# A helical minibinder on the sheet of a bacterial SRPBCC protein

The surface covered by this binder is a stretch of β-sheet and its bordering loops on a bacterial SRPBCC domain-containing protein. Small nonpolar side chains lie there beside aromatic rings and long, positively charged residues. The binder is a helical miniprotein of 80 residues.

Target sequence: MNDDGAHRSPDIHWPHGFTPEDADLYAHNQIEIDAPCSRVWKHLIAAPTWPSWYANAHNVHLVGAKTDHLQLHSAFSFDTFGAHFNARVAEFVPNERLAWFGKGKGNDAYHAWLLTGTSNACTVVTEEVAKGPNALMLRQRDPNGMHKGHDLWLQGLKTVSEQ

Starting binder sequence: MNYEAVKDFVADIREMLLGEDLEELREALAFYQDGKESVLENIKNMDPKEAAVLLYALTLFIKATKERIVEKKKEDAANQ

In silico complex, binder last:
Amino acid sequence: MNDDGAHRSPDIHWPHGFTPEDADLYAHNQIEIDAPCSRVWKHLIAAPTWPSWYANAHNVHLVGAKTDHLQLHSAFSFDTFGAHFNARVAEFVPNERLAWFGKGKGNDAYHAWLLTGTSNACTVVTEEVAKGPNALMLRQRDPNGMHKGHDLWLQGLKTVSEQ
Amino acid sequence: MNYEAVKDFVADIREMLLGEDLEELREALAFYQDGKESVLENIKNMDPKEAAVLLYALTLFIKATKERIVEKKKEDAANQ
């Protein structure tokens, strides 16, 4: 059984209504990357490149952004796990914090990233709160599915950041 | 992305803006206005269909944000 609740970071800023206690589906993931957080950050915010190193992301489109990377207020869409999500960046602290609201059919989510580290290494925490009928269905089908998918995201991020 | 997907996206953006304060909303408005201006400046170098859809999205995001700013001003005044 997934024990993500026991590993919840105290340092993520959850908006009202999207705390882990509110979640129908929640995941906590963490990885250590042997690269500075600035290199990790560069890859993380380059959302159009996600499909090239993370197999569960497809069709990433930035809408309303001036650049090919995420910024505060960026609107973007992407497909993941057979579902389409519309997203908007709500927290953006360069090299430290990225978080967005995501909305798919029957699924309202908040996905947060926290980077902490030194000049040689970066600890990446990513946590997601999802609510709604489709989030419940995903939990029922595979209670560890989101956690396993996000491990692949972190493994991909590690690979591209350490090159 | 097509025009119908943009309408759904705008509805989602309206909902996501509900939690923002006036400073954040004004910053968001400027961000979407800058995005629209950038598309217009580069429009000759873009696929026309893609440019049209993107301009449509940015126009609606700007409208949604302006409407939310008006609503938020009224809410803040009522809570003084």
């Amino acid at each position: 059984m997934n024990d993500d609740g026991a590993h919840r970071s105290p340092d993520i800023h959850w908006p009202h209504g999207f705390t882990p206690e509110d979640a129908d589906l929640y995941a906590h993931n963490q990885i250590e990357i042997d690269a500075p957080c600035s290199r990790v950050w560069k890859h993380l915010i380059a959302a159009p490149t996600w499909p090239s190193w993370y197999a569960n992301a497809h069709n990433v489109h930035l809408v309303g952004a001036k650049t090919d990377h995420l910024q505060l207020h960026s609107a973007f869409s992407f497909d993941t796990f057979g579902a389409h999500f519309n997203a908007r960046v709500a927290e953006f602290v360069p090299n430290e914090r990225l978080a967005w609201f995501g909305k798919g059919k029957g699924n309202d989510a908040y996905h947060a990233w926290l980077l902490t580290g030194t000049s040689n290494a970066c600890t990446v925490v990513t946590e997601e709160v999802a609510k709604g009928p489709n989030a419940l269905m995903l939990r029922q089908r595979d209670p560890n599915g989101m956690h396993k998918g996000h491990d692949l995201w972190l493994q991909g991020l590690k690979t591209v950041s350490e090159q | 992305m097509n025009y119908e997907a943009v309408k759904d996206f705008v509805a989602d953006i309206r909902e996501m803006l509900l939690g923002e304060d006036l400073e954040e909303l004004r910053e968001a408005l400027a961000f979407y206005q800058d995005g629209k201006e950038s598309v217009l400046e580069n429009i000759k170098n873009m696929d026309p269909k893609e440019a049209a859809v993107l301009l449509y999205a940015l126009t609606l995001f700007i409208k949604a944000t302006k409407e939310r700013i008006v609503e938020k001003k009224k809410e803040d005044a009522a809570n003084q």

In the starting complex, the binder's first helix crosses target residues N86, R88, F101 and K103. The second lies against target H73, and the third covers target V63 and its neighbours.

All structures and binding outcomes described here come from computation, not experiment. Each mutant is made from, and compared with, the best design so far, called the parent.

## The second helix and target H73

The first mutant, F31H, is predicted to bind better than the starting design. On the second helix, binder F31 rests against target Q71, H73 and S74, and histidine touches the same residues. A smaller, polar ring may suit these polar neighbours, although the contacts alone do not explain the gain. F31H is carried forward.

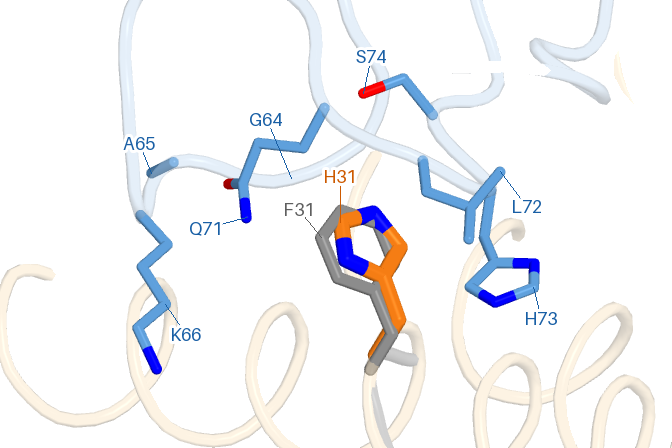
F31H beside target Q71, H73 and S74, with the old side chain in gray, the new one in orange and target residues in blue. Here and below, any dashes link polar atoms that lie close in one sampled model; the discussion ignores those that don't recur across predictions.

A28D, about a turn earlier on that helix, is predicted to bind far worse. The alanine simply sits against target H73, whereas aspartate adds a hydrogen bond to it and a salt bridge to target R88. However, binder Y32 loses its hydrogen bond to the H73 backbone, and binder L17 loses contact with R88. The larger side chain seems to form its attractive pairings at the expense of the surrounding fit, and the parent keeps alanine.

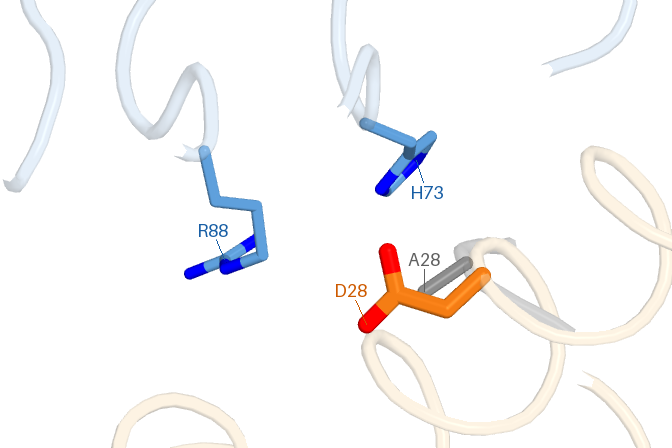
A28D with target H73 and R88.

## The middle of the sheet and its rim

The double mutant F9H/E20Q is predicted to bind much worse and is dropped. In the parent, F9 on the first helix lies across target V63, A75, F76 and N86, while E20 in the following loop pairs with target R88. The mutant docks differently, with H9 against target G106, G132 and P133, and Q20 hydrogen-bonded to target K105. A nonpolar ring and a negative charge disappear together, so neither edit can be blamed alone.

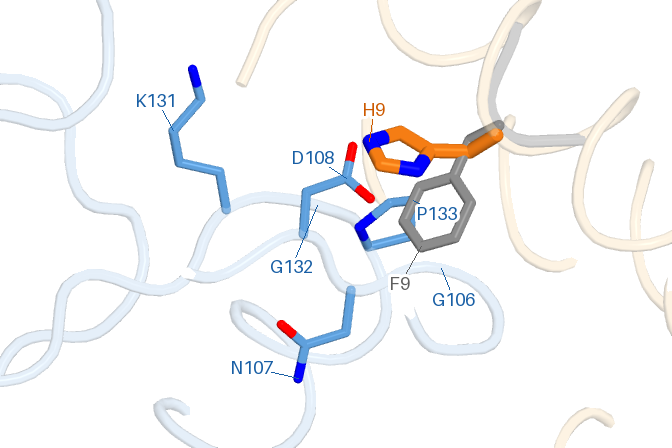
F9H near target G106, G132 and P133, with the old binder superimposed on the new pose.

With S38E, predicted binding is about the same, and the parent stands. The serine, on the second helix, touches target K66. Glutamate could in principle pair with that lysine, but it finds no lasting partner, which suggests that this rim position contributes little.

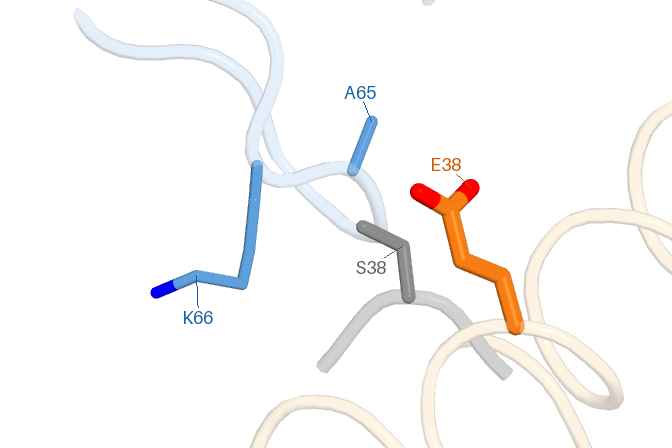
S38E beside target A65 and K66.

## The first helix over target R88 and F101

M16V/E27A is predicted to bind far worse than the parent. Binder M16 reaches from the first helix across target A87, R88, F101, G102 and K103, but the shorter, branched valine retains only F101. On the second helix, E27 leans on target H73, which alanine hardly reaches. Lost packing is a plausible cause at either site, and neither edit is kept.

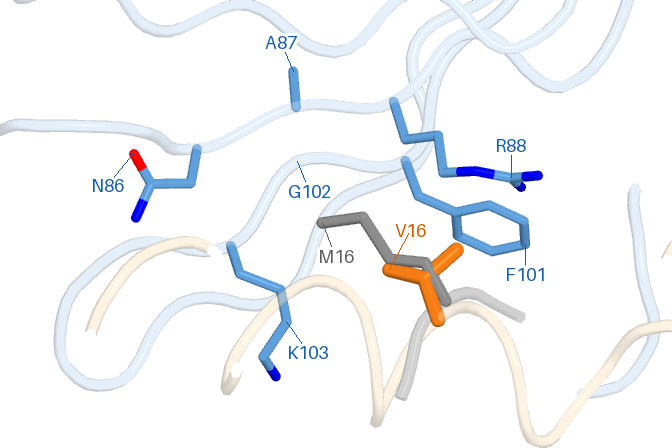
M16V with target A87, R88, F101, G102 and K103.

M16R, made alone, is also predicted to bind far worse. The binder takes up another position, where arginine hydrogen-bonds to the backbone of target K103 and lies along K103, G104 and K105. Length is apparently not enough: the methionine's site is flanked by target R88 and K103, probably an unwelcoming place for another positive charge.

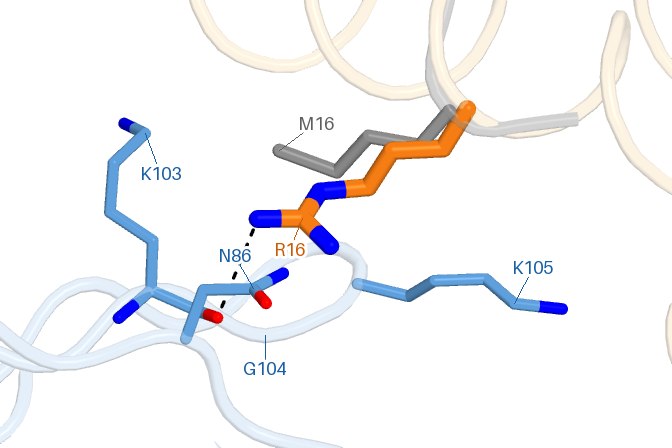
M16R near target K103, G104 and K105, with the old binder overlaid on the new pose.

For I13Q, a turn back along the first helix, the prediction is again much worse binding. Both isoleucine and glutamine touch target R88, and elsewhere binder L54 slips from target V63 toward G64 and A65. These modest shifts do not readily explain so large a loss. One possibility is that a polar amide is costly to bury where isoleucine sat.

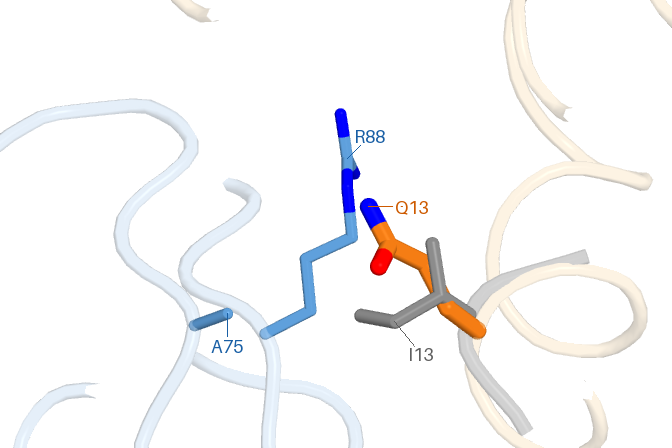
I13Q beside target A75 and R88.

## The loop and second helix around target H73 and R88

A28Y is predicted to bind far worse. The alanine's contact with target H73 gives way to a different binding arrangement, in which tyrosine touches and hydrogen-bonds to target K105. The original arrangement probably has too little room for the ring.

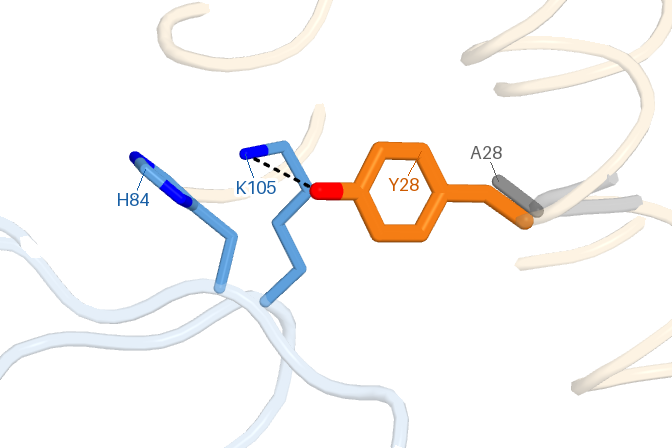
A28Y with target H84 and K105, the old binder being laid over the new pose.

The E20S/S38K mutant is predicted to bind worse and is set aside. Serine in the binder's loop gives up the salt bridge to target R88, and lysine at position 38 loses the contact with target K66. Since position 38 has already tolerated glutamate, leaving R88 without its loop partner is the likelier cause. A lysine near K66 could nevertheless carry its own cost.

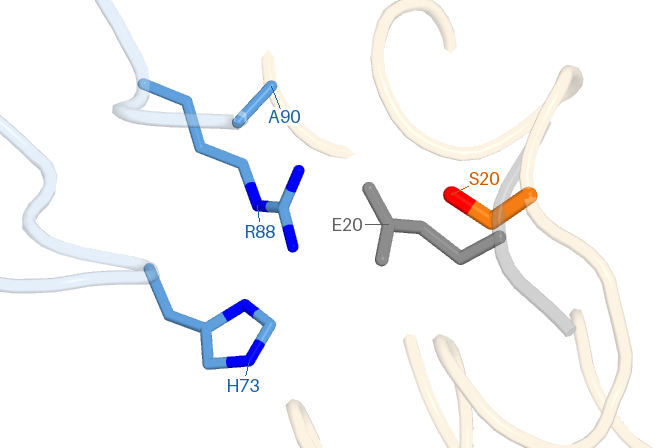
E20S with target H73, R88 and A90.

Much worse binding is predicted for A28F. Phenylalanine keeps the alanine's contact with target H73 and extends to R88, but that arginine loses its hydrogen bond from binder Y32 and its contact with binder M16. Aspartate, tyrosine and phenylalanine differ in chemistry yet all fare badly here, so size is the simplest inference. The parent still carries only F31H.

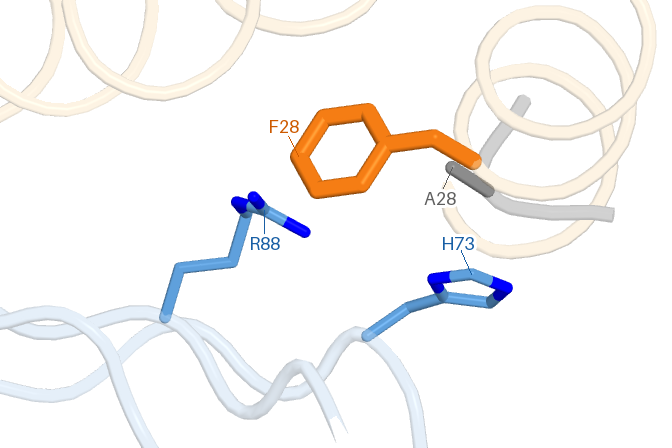
A28F beside target H73 and R88.

## Along the first helix and into the loop

G19Y/E20D is predicted to bind better. Glycine at the end of the first helix has no stable contact, whereas tyrosine lies against target P15, F18 and F101 and hydrogen-bonds to the backbone of target H16. The shorter aspartate preserves the salt bridge to target R88. Binder F9 also gains contact with target S77, and binder I13 with target A75.

An aromatic ring is a natural partner for proline and phenylalanine, so the wider footprint may help, though the two edits share the credit. Both join F31H in the new parent.

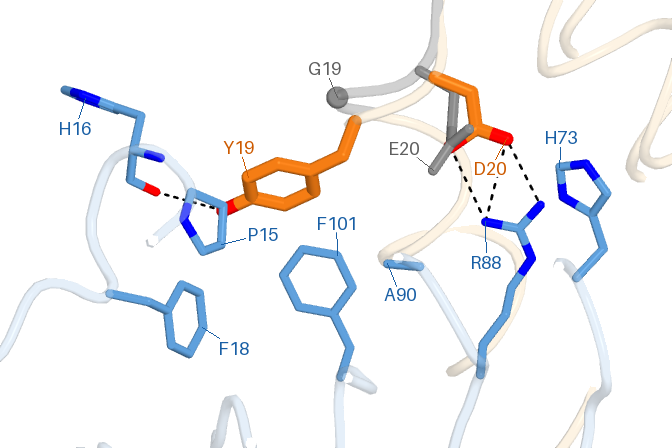
G19Y/E20D with target P15, H16, F18, R88 and F101.

Against this parent, M1L/D12Y is predicted to bind far worse and is not retained. At the binder's N-terminus, leucine settles on target H61, which methionine only grazes. On the first helix, tyrosine trades the aspartate's hydrogen bond to target N86 for one to the backbone of target G102, and it reaches target F101. Meanwhile, binder E15 loses its salt bridge to target K103, and binder M16 leaves target A87. The bulky ring may disturb its neighbours, but its effect cannot be separated from that of M1L.

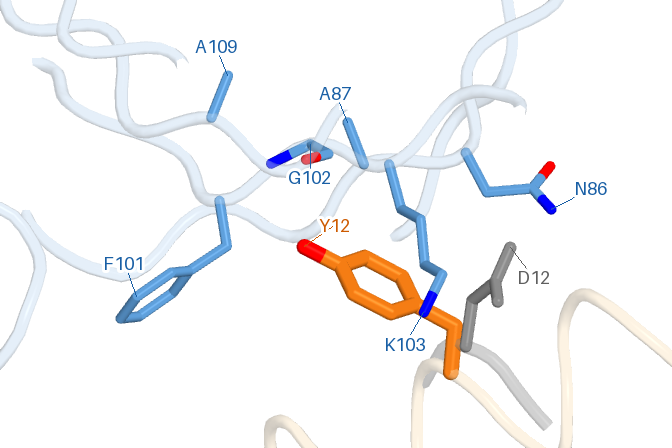
D12Y among target N86, F101, G102 and K103.

F9N is predicted to bind about as well as the parent. Asparagine gives up the ring's packing against target A75, F76 and S77, stays in touch with V63, and hydrogen-bonds to N86 and the F76 backbone. These bonds may offset the lost packing. Binder Y19 also loses its contacts with target P15 and H16, hinting that they are dispensable. Without a clear gain, phenylalanine stays.

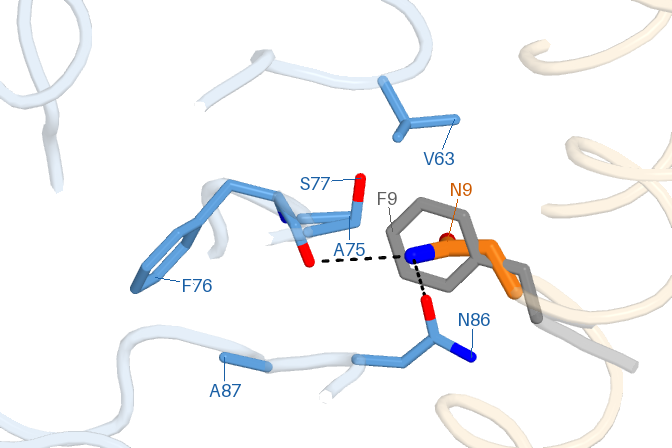
F9N with target V63, A75, F76, S77 and N86.

Y19G/D20M likewise leaves predicted binding about unchanged. Glycine removes the tyrosine's contacts, and methionine replaces the salt bridge by lying against target R88. Binder E27 gains a hydrogen bond to target H73, while binder Y32 loses its bond to R88. Arginine offers a hydrocarbon stem as well as a charge, so nonpolar packing may compensate for the losses. The parent keeps Y19 and D20, although this pair is evidently not the only option.

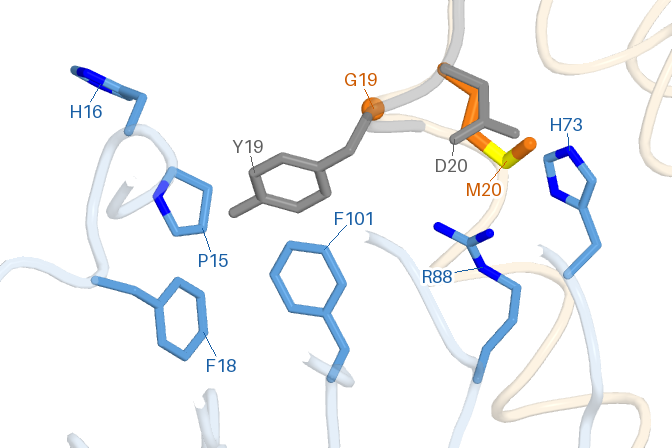
Y19G/D20M with target P15, H16, F18, R88 and F101.

The M16S mutant is predicted to bind far worse. Methionine's spread over target A87, R88, F101 and G102 is lost, and the binder relocates, leaving serine against target K105. Together with the valine and arginine mutants, this suggests that the site calls for both reach and nonpolar character.

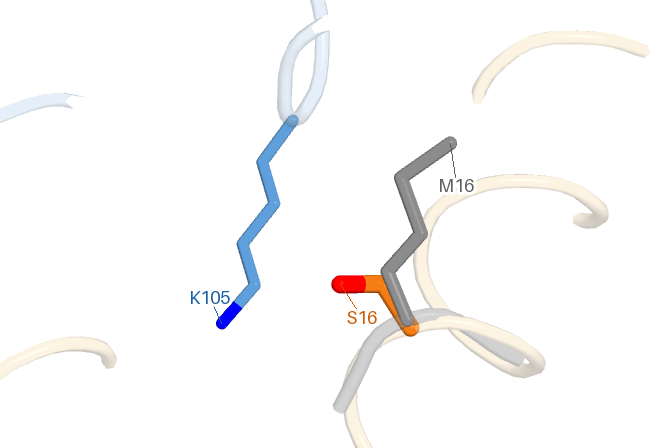
M16S beside target K105, with the old binder superimposed on the new pose.

## The interface as a whole

The best design overall is F31H/G19Y/E20D. It is predicted to bind better than the starting binder, and its interface is modelled with confidence.

Final binder sequence: MNYEAVKDFVADIREMLLYDDLEELREALAHYQDGKESVLENIKNMDPKEAAVLLYALTLFIKATKERIVEKKKEDAANQ

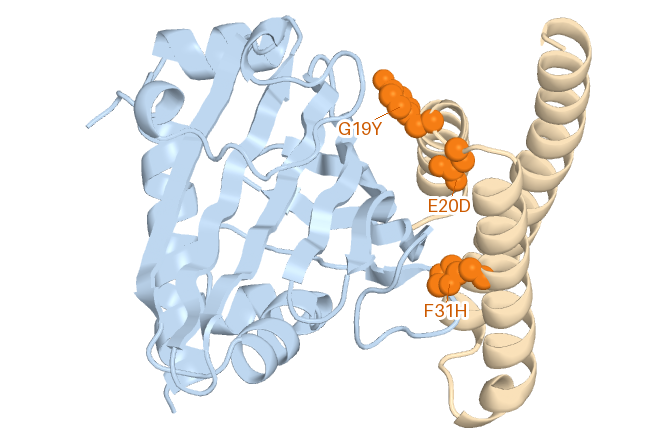
The final complex, with the target in pale blue, the binder in pale orange and the side chains of F31H/G19Y/E20D as orange spheres.

The predictions favor a binder with long, nonpolar M16 over target R88 and F101, hydrophobic I13 beside it, and small A28 against target H73. Single edits give the clearest evidence for these positions. Around them, the best design retains polar links from binder D12 to target N86, from E15 to target K103, and from Y32 to target H73 and R88. Its third helix covers target V63 with L54, L58 and F61.

At binder position 31, histidine is preferred to phenylalanine. Position 9 accepts either phenylalanine's packing or asparagine's hydrogen bonds. Position 20 appears to need a side chain that engages target R88, with aspartate beside Y19 and methionine beside G19 faring similarly.

The predictions disfavor enlarging position 28, placing a short or positively charged residue at 16, and putting glutamine at 13. They also counsel caution over new hydrogen bonds or salt bridges that displace existing contacts in the crowded region around target H73, R88 and K103.